# Designing a minibinder against TsaE

The binder covers an exposed strand edge and the neighbouring loops of TsaE, a bacterial protein involved in tRNA threonylcarbamoyladenosine biosynthesis. All structures and outcomes here are computed, and none has been checked by experiment.

Target sequence: MIERRLEDPAATHALGVRLGHAASAGIVIALIGDLGAGKTALVRGLAEGLGCPGPVQSPSYVLSMRHEGRIPLVHADAWRLGSSGELDDLELLEEAADGVLALEWADRFLDALPPDHLRVELSVEGQGRRARIEATGPRHRALEIAAGA

Starting binder, 67 residues: RELYKLRIYAGPGYPPSARLRIRVYVRDRGRRWRLVQTIYIWARDIDYLEIDRDRRDGPTYVDIEER

Modelled complex:
């Protein structure tokens, strides 16, 4: 487990870029944190690191957005889902099989994700943010290490 | 970078619980269509859908299908 202080939004974005540079197809990232904690700023950095040139926006009413790029990014939001069955119906792992899945508001559905994933928890800390990054299995270990670099 | 909002409409006839797949294509200078984004949304929410696009994109085509 790695902890990082993020002084400003650029630091949150830079963390995302590092994760994107280290990621490969099959990576699953669970993003945890309250509104305003920087989840979408992190995903913008992630998209940049993955080579996805399109704009990234908060997926308010959207179930998922797939961005094409060097490594495709599936960006999804679990906020409005009522059950793990609804999450399963989205088939996010199939959609992201050739790329990276970033799931916002994932804390309610951690048990529905593959056992091996990356957890990224963002929280407000004073004027900045704090990130807690944990790989839950060996396929995501390199990303946890990259977050600490 | 300059962005604009693209509002997407589905035609009538989808039940509210339908999952729509929206594929967004842009036209390259080489006159090929390139898939750039795929969006899933429930039909009941489509009236709220605006997506950001780059003002420098060429012509845009949107394909909507129930999936």
């Amino acid at each position: 487990m790695i902890e990082r202080r993020l002084e400003d939004p650029a630091a949150t974005h830079a963390l995302g870029v590092r994760l994107g540079h280290a990621a490969s197809a099959g990576i699953v990232i669970a993003l945890i944190g309250d509104l305003g904690a920087g989840k979408t700023a992190l995903v913008r950095g992630l998209a940049e690191g993955l080579g996805c040139p399109g704009p990234v926006q908060s997926p308010s009413y959207v179930l998922s957005m797939r961005h094409e790029g060097r490594i495709p990014l599936v960006h999804a939001d679990a906020w409005r889902l009522g059950s793990s069955g609804e999450l399963d119906d989205l088939e996010l792992l199939e959609e992201a099989a050739d790329g990276v899945l970033a799931l916002e508001w994932a804390d309610r559905f951690l048990d529905a994700l593959p056992p091996d994933h990356l957890r990224v928890e963002l929280s407000v800390e004073g004027q900045g943010r704090r990130a807690r990054i944990e790989a839950t299995g060996p396929r995501h270990r390199a990303l946890e290490i990259a977050a600490g670099a | 970078r300059e962005l604009y909002k693209l509002r997407i409409y589905a035609g009538p006839g989808y039940p509210p619980s339908a999952r729509l797949r929206i594929r967004v294509y842009v036209r390259d200078r080489g006159r090929r269509w390139r898939l750039v984004q795929t969006i899933y949304i429930w039909a009941r929410d489509i009236d709220y859908l605006e997506i950001d696009r780059d003002r420098r994109d060429g012509p845009t085509y949107v394909d909507i299908e129930e999936r």

The binder's third strand pairs with the target between Leu63 and Glu68, while its fourth strand and first few residues meet the target loop from Pro53 to Gln57. Each candidate changes the incumbent, the best design so far, and is compared with it.

## L3Q and I39R

Binder Leu3 rests on target Pro55, and binder Ile39 on target Val62 and Met65. This candidate is expected to be a much weaker binder, with no reliable placement on the target. Putting polar groups at two hydrophobic contacts is a likely cause.

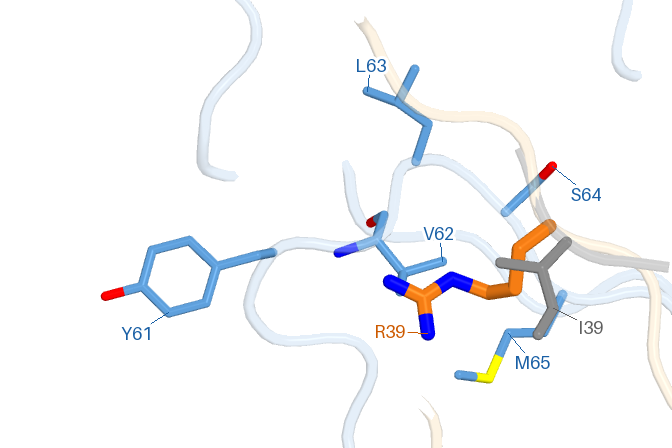
I39R overlaid on the earlier pose beside target Tyr61 to Met65, with the old side chain gray, the new one orange and target residues blue. These views use one predicted model apiece and draw its polar contacts as dashes; the discussion ignores those that don't recur across predictions.

## Y48I and R53Y

Binder Tyr48, in the helix, lies against target Tyr61, while binder Arg53 grazes target Pro55. The pair underperforms badly in silico. The binding geometry becomes uncertain, so neither change can be singled out.

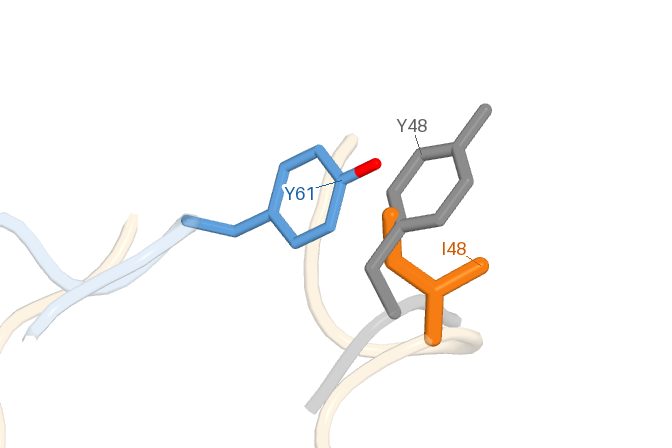
Y48I beside target Tyr61.

## L3K and T38N

Binder Leu3 contacts target Pro55, and the backbone of binder Thr38 hydrogen-bonds to that of target Arg66. These changes are predicted to be very damaging, leaving no dependable pose. Asparagine favors strands less than threonine does, and lysine brings charge to a nonpolar contact; either could matter.

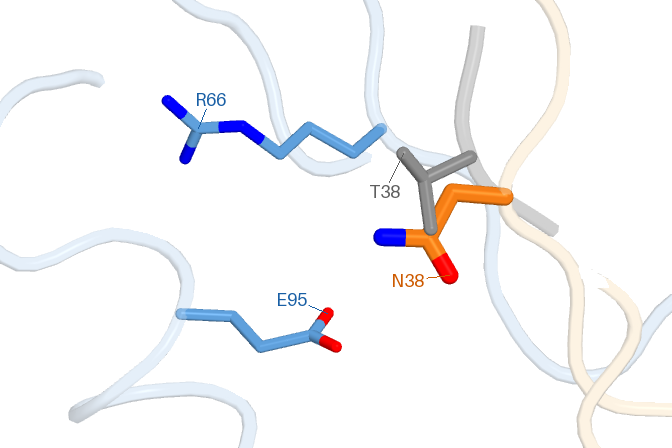
T38N with target Arg66 and Glu95.

## L3V and D52K

Binder Leu3 and Asp52 both touch target Pro55, and Asp52 also lies against target Gln57 and bonds to it through the backbone. The candidate is predicted to bind more weakly, and its position is unresolved. A shorter side chain and a charge reversal may together unsettle the contact with this loop.

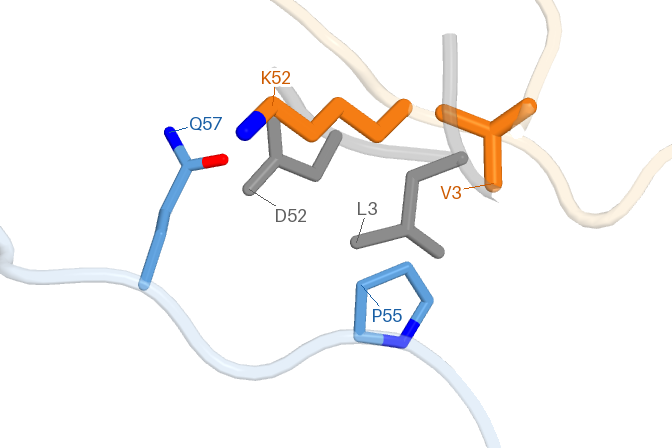
D52K and L3V near target Pro55 and Gln57.

## I41L and R53V

Binder Ile41 sits on target Tyr61 and Val62, whereas binder Arg53 only brushes target Pro55. Much weaker binding is expected, and no clear arrangement emerges. Leucine lacks isoleucine's strand-favoring beta branch, which may matter, though R53V could equally be responsible.

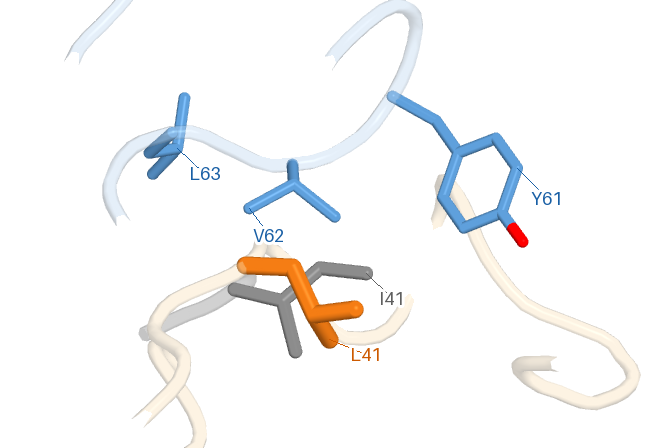
I41L with target Tyr61, Val62 and Leu63.

## L35M and Y40P

Binder Leu35 lightly touches target Glu68. Binder Tyr40 leans on target Leu63 and forms backbone hydrogen bonds with target Leu63 and Ser64. In silico, the candidate underperforms severely and cannot be placed with confidence. Proline has no backbone NH to donate, so it probably breaks the strand pairing.

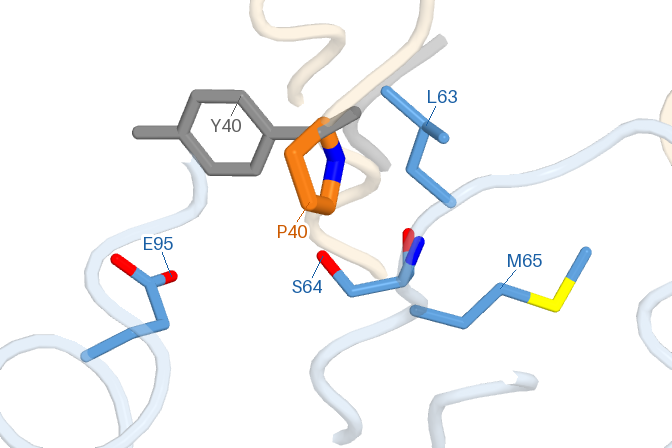
Y40P overlaid on the earlier pose, with target Leu63, Ser64, Met65 and Glu95.

## Q37D and W42N

Binder Gln37 skims target Met65, Arg66 and His67, and binder Trp42 covers target Leu63 and Leu81. The combination is predicted to be highly damaging, with an uncertain pose. Both new residues are poor strand formers, and asparagine offers the leucines little nonpolar surface.

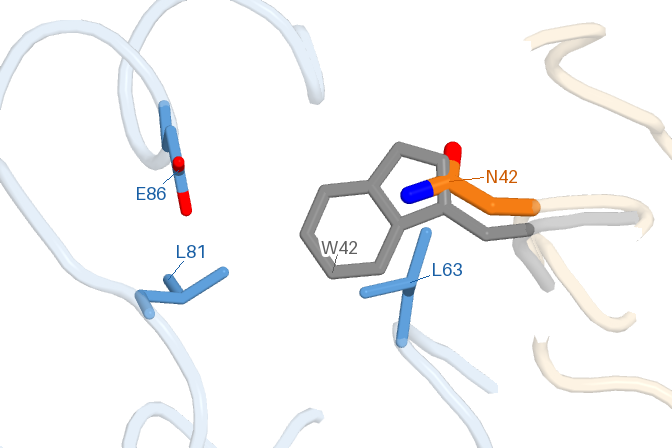
W42N overlaid on the earlier pose, with target Leu63, Leu81 and Glu86.

## R19W and D52L

Binder Arg19 touches target Leu63 and hydrogen-bonds to the backbone of target Asp89; binder Asp52 meets target Pro55 and Gln57. The changes are predicted to be tolerated, with no gain to displace the incumbent. Binder Trp19 trades the hydrogen bond for contact with target Leu63, Asp89 and Leu90, perhaps an even exchange. Binder Leu52 keeps the aspartate's contacts, suggesting that they need no charge.

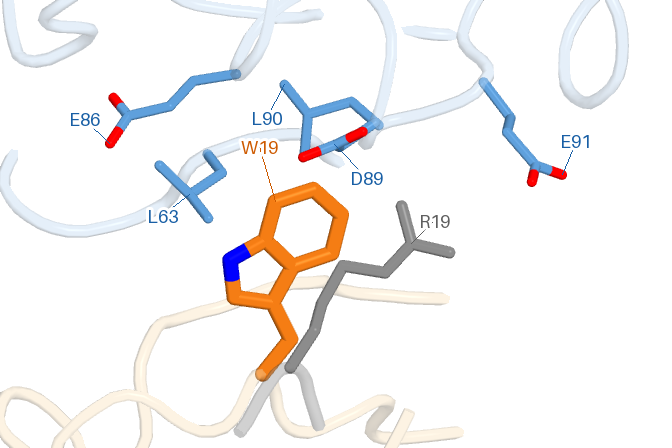
R19W with target Leu63, Glu86, Asp89, Leu90 and Glu91.

## V36P and W42F

Binder Val36 pairs backbone to backbone with target Glu68, and binder Trp42 lies over target Leu63 and Leu81. This candidate is predicted to bind far more weakly and finds no convincing pose. Proline in the pairing strand is the likelier culprit, although the smaller ring at position 42 may contribute.

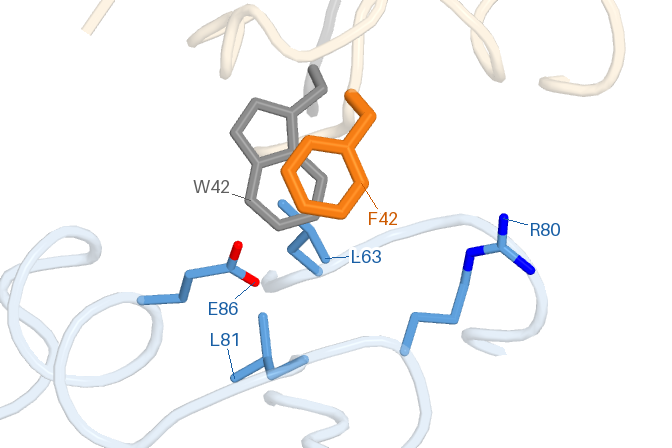
W42F with target Leu63, Arg80, Leu81 and Glu86.

## Q37K and D52N

Binder Gln37 has glancing contact with target Met65 to His67, while binder Asp52 sits against target Pro55 and Gln57. A far weaker binder is expected, with no trustworthy placement. The original contacts do not explain so large a loss.

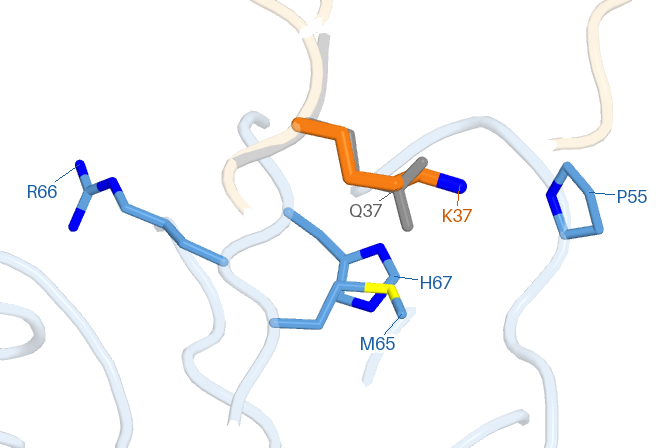
Q37K with target Pro55, Met65, Arg66 and His67.

## R1K and L49I

Binder Arg1 hydrogen-bonds to the backbone of target Pro53, and binder Leu49 just reaches target Val62. Conservative as they are, the changes are predicted to be very damaging, and the pose becomes doubtful. Lysine may not reproduce arginine's bond, but that cannot be separated from L49I.

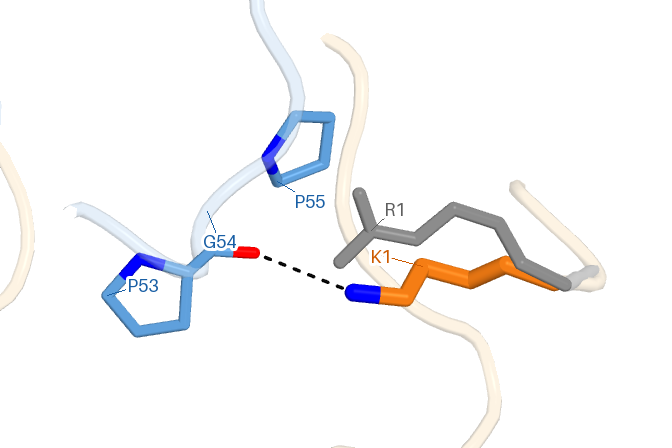
R1K beside target Pro53, Gly54 and Pro55.

## Y25R and I51P

Binder Tyr25 has no consistent target contact, and binder Ile51 grazes target Gln57 and Met65. The candidate underperforms by a wide margin in silico and lacks a reliable pose. Proline may distort the fourth strand between two residues whose backbones bond to target Gln57.

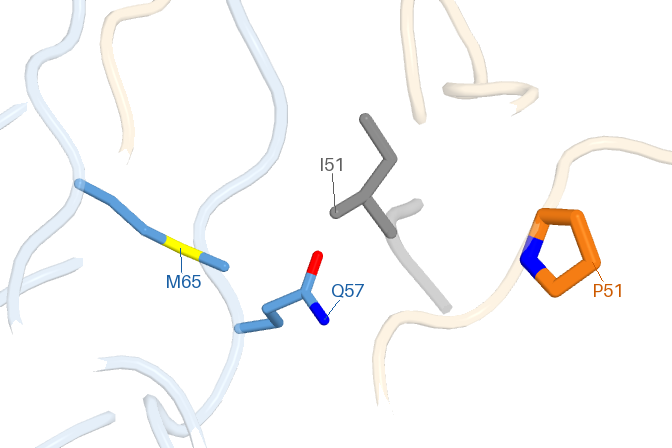
I51P overlaid on the earlier pose, with target Gln57 and Met65.

## E50I and I51M

Binder Glu50 bonds through its backbone to target Gln57, and binder Ile51 brushes target Gln57 and Met65. Predicted binding is about the same, so the incumbent stays. Binder Ile50 keeps the bond, probably because it needs no particular side chain, and binder Met51 only skims target Gln57.

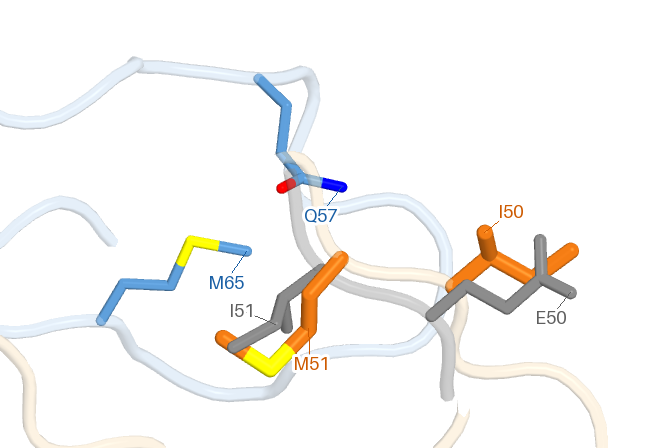
E50I and I51M with target Gln57 and Met65.

## L3M and Q37F

Binder Leu3 rests on target Pro55, and binder Gln37 lightly touches target Met65 to His67. This candidate is expected to be a weaker binder. Binder Phe37 gains contact with target Pro53, Met65 and His67, but binder Met3 has no stable partner. Binder Arg1 also loses its bond to target Pro53, and binder Ile41 its contact with target Val62. These losses appear to outweigh what the ring adds.

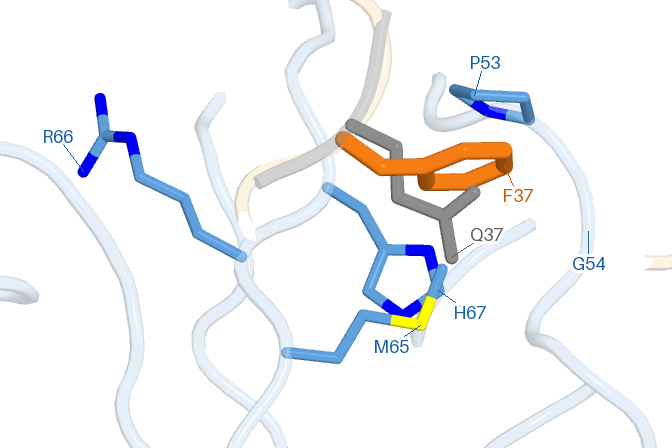
Q37F with target Pro53, Gly54, Met65, Arg66 and His67.

## I39A and D52E

Binder Ile39 lies against target Val62 and Met65, and binder Asp52 against target Pro55 and Gln57. Much weaker binding is predicted, with no well-defined placement. Alanine probably leaves a gap at a central hydrophobic contact, though the longer acid may also fit poorly.

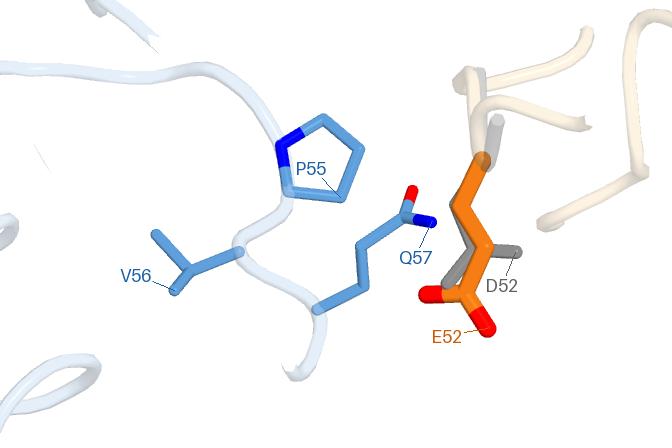
D52E with target Pro55, Val56 and Gln57.

## W42Y and D52L

Binder Trp42 covers target Leu63 and Leu81, while binder Asp52 contacts target Pro55 and Gln57. The candidate is expected to be a much stronger binder and becomes the incumbent, carrying both changes forward.

Binder Tyr42 stays on target Leu63, gives up target Leu81 and hydrogen-bonds to target Glu86. Binder Leu52 preserves the old contacts. A ring with a polar tip seems to suit this mixed surface. D52L brought no net gain alongside R19W, which hints at W42Y as the source, but neither change is tested alone.

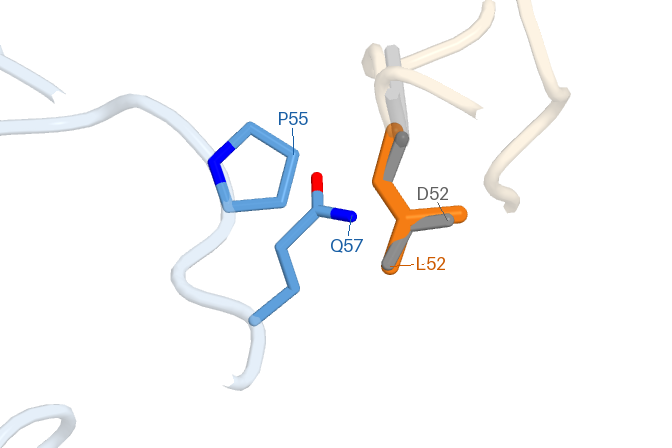
D52L against target Pro55 and Gln57.

## Q37L and Y48R

Binder Gln37 brushes target Met65 to Glu68, and binder Tyr48 leans on target Tyr61. This pair outperforms the incumbent in silico, and both changes are kept. Binder Leu37 settles against target His67, while binder Arg48 maintains contact with target Tyr61. Leucine may give a firmer nonpolar contact, and arginine can lie favorably against an aromatic ring; their shares of the gain are unknown.

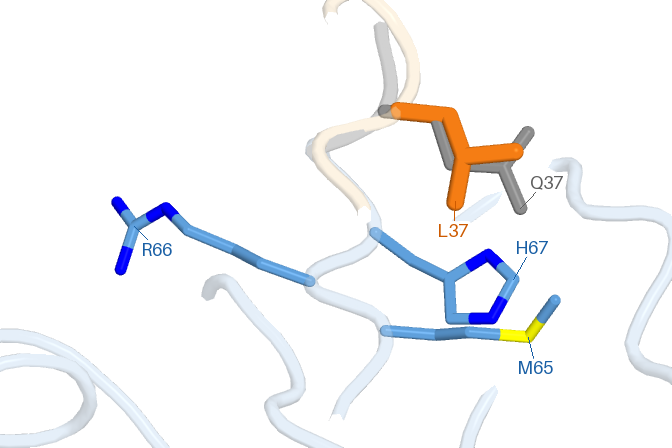
Q37L with target Met65, Arg66 and His67.

## R19F and I41T

Binder Arg19 touches target Leu63, and binder Ile41 spans target Tyr61 and Val62. The candidate is predicted to bind far more weakly. Binder Phe19 reaches target Leu63 and Leu90, but binder Thr41 holds only target Val62, and binder Tyr40 loses its side-chain contact with target Leu63. Binder Leu49 gains contact with target Val62, and binder Arg67 forms a salt bridge with target Glu91. These additions apparently cannot offset looser packing along the central strand.

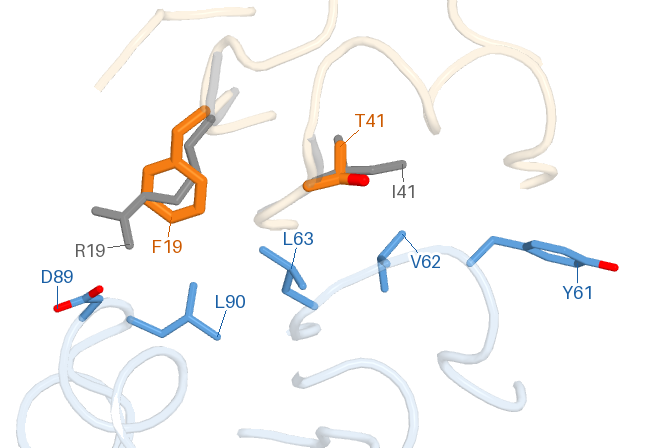
R19F and I41T with target Tyr61, Val62, Leu63, Asp89 and Leu90.

## E2D and L52P

Binder Glu2 has no lasting target contact. Binder Leu52 lies against target Gln57 and bonds to it through the backbone. The changes are predicted to be damaging. Binder Asp2 remains unengaged, while binder Pro52 touches target Pro55 and Gln57 but lacks the hydrogen bond, a plausible reason for the decline.

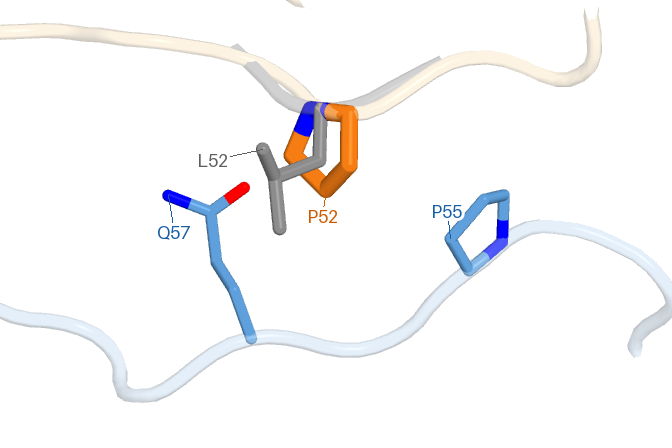
L52P with target Pro55 and Gln57.

## What TsaE asks of a binder

The best design carries Q37L, W42Y, Y48R and D52L. It has a confidently modelled interface and is predicted to bind much more tightly than the start.

Final binder: RELYKLRIYAGPGYPPSARLRIRVYVRDRGRRWRLVLTIYIYARDIDRLEILRDRRDGPTYVDIEER

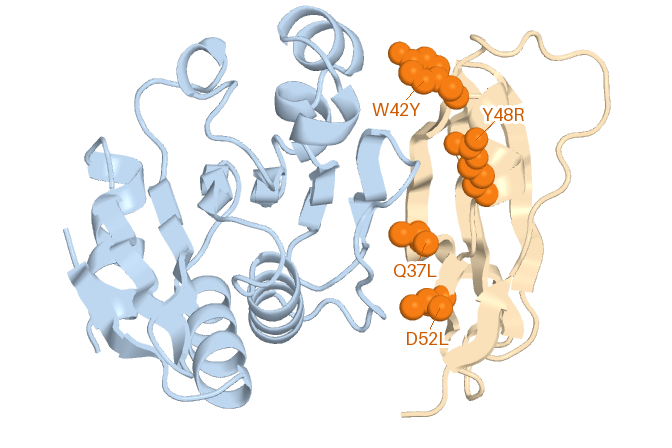
The final complex, with the target pale blue, the binder pale orange and the side chains that differ from the start as orange spheres.

The predictions favor an unbroken strand pairing, with binder Val36, Thr38 and Tyr40 bonded to the backbone of target Glu68, Arg66, Ser64 and Leu63. They favor branched hydrophobic side chains at binder positions 39 and 41, over target Tyr61, Val62 and Met65, and tyrosines at 40 and 42 against target Leu63. The bond from binder Tyr42 to target Glu86 is not seen in the final model, so it may be dispensable. Binder Leu37 suits target His67, and binder Arg48 suits target Tyr61.

At the target loop, the favored arrangement has binder Arg1 and Arg53 bonding to the backbone of target Pro53 and Gly54, respectively, and binder Leu3 on target Pro55. Binder positions 50 and 52 supply backbone bonds to target Gln57, with leucine the best-supported choice at 52.

Because changes come in pairs, individual preferences remain inferences. On that footing, the predictions argue against proline in the contacting strands, against replacing binder Leu3, and against small or polar side chains at binder positions 39 and 41.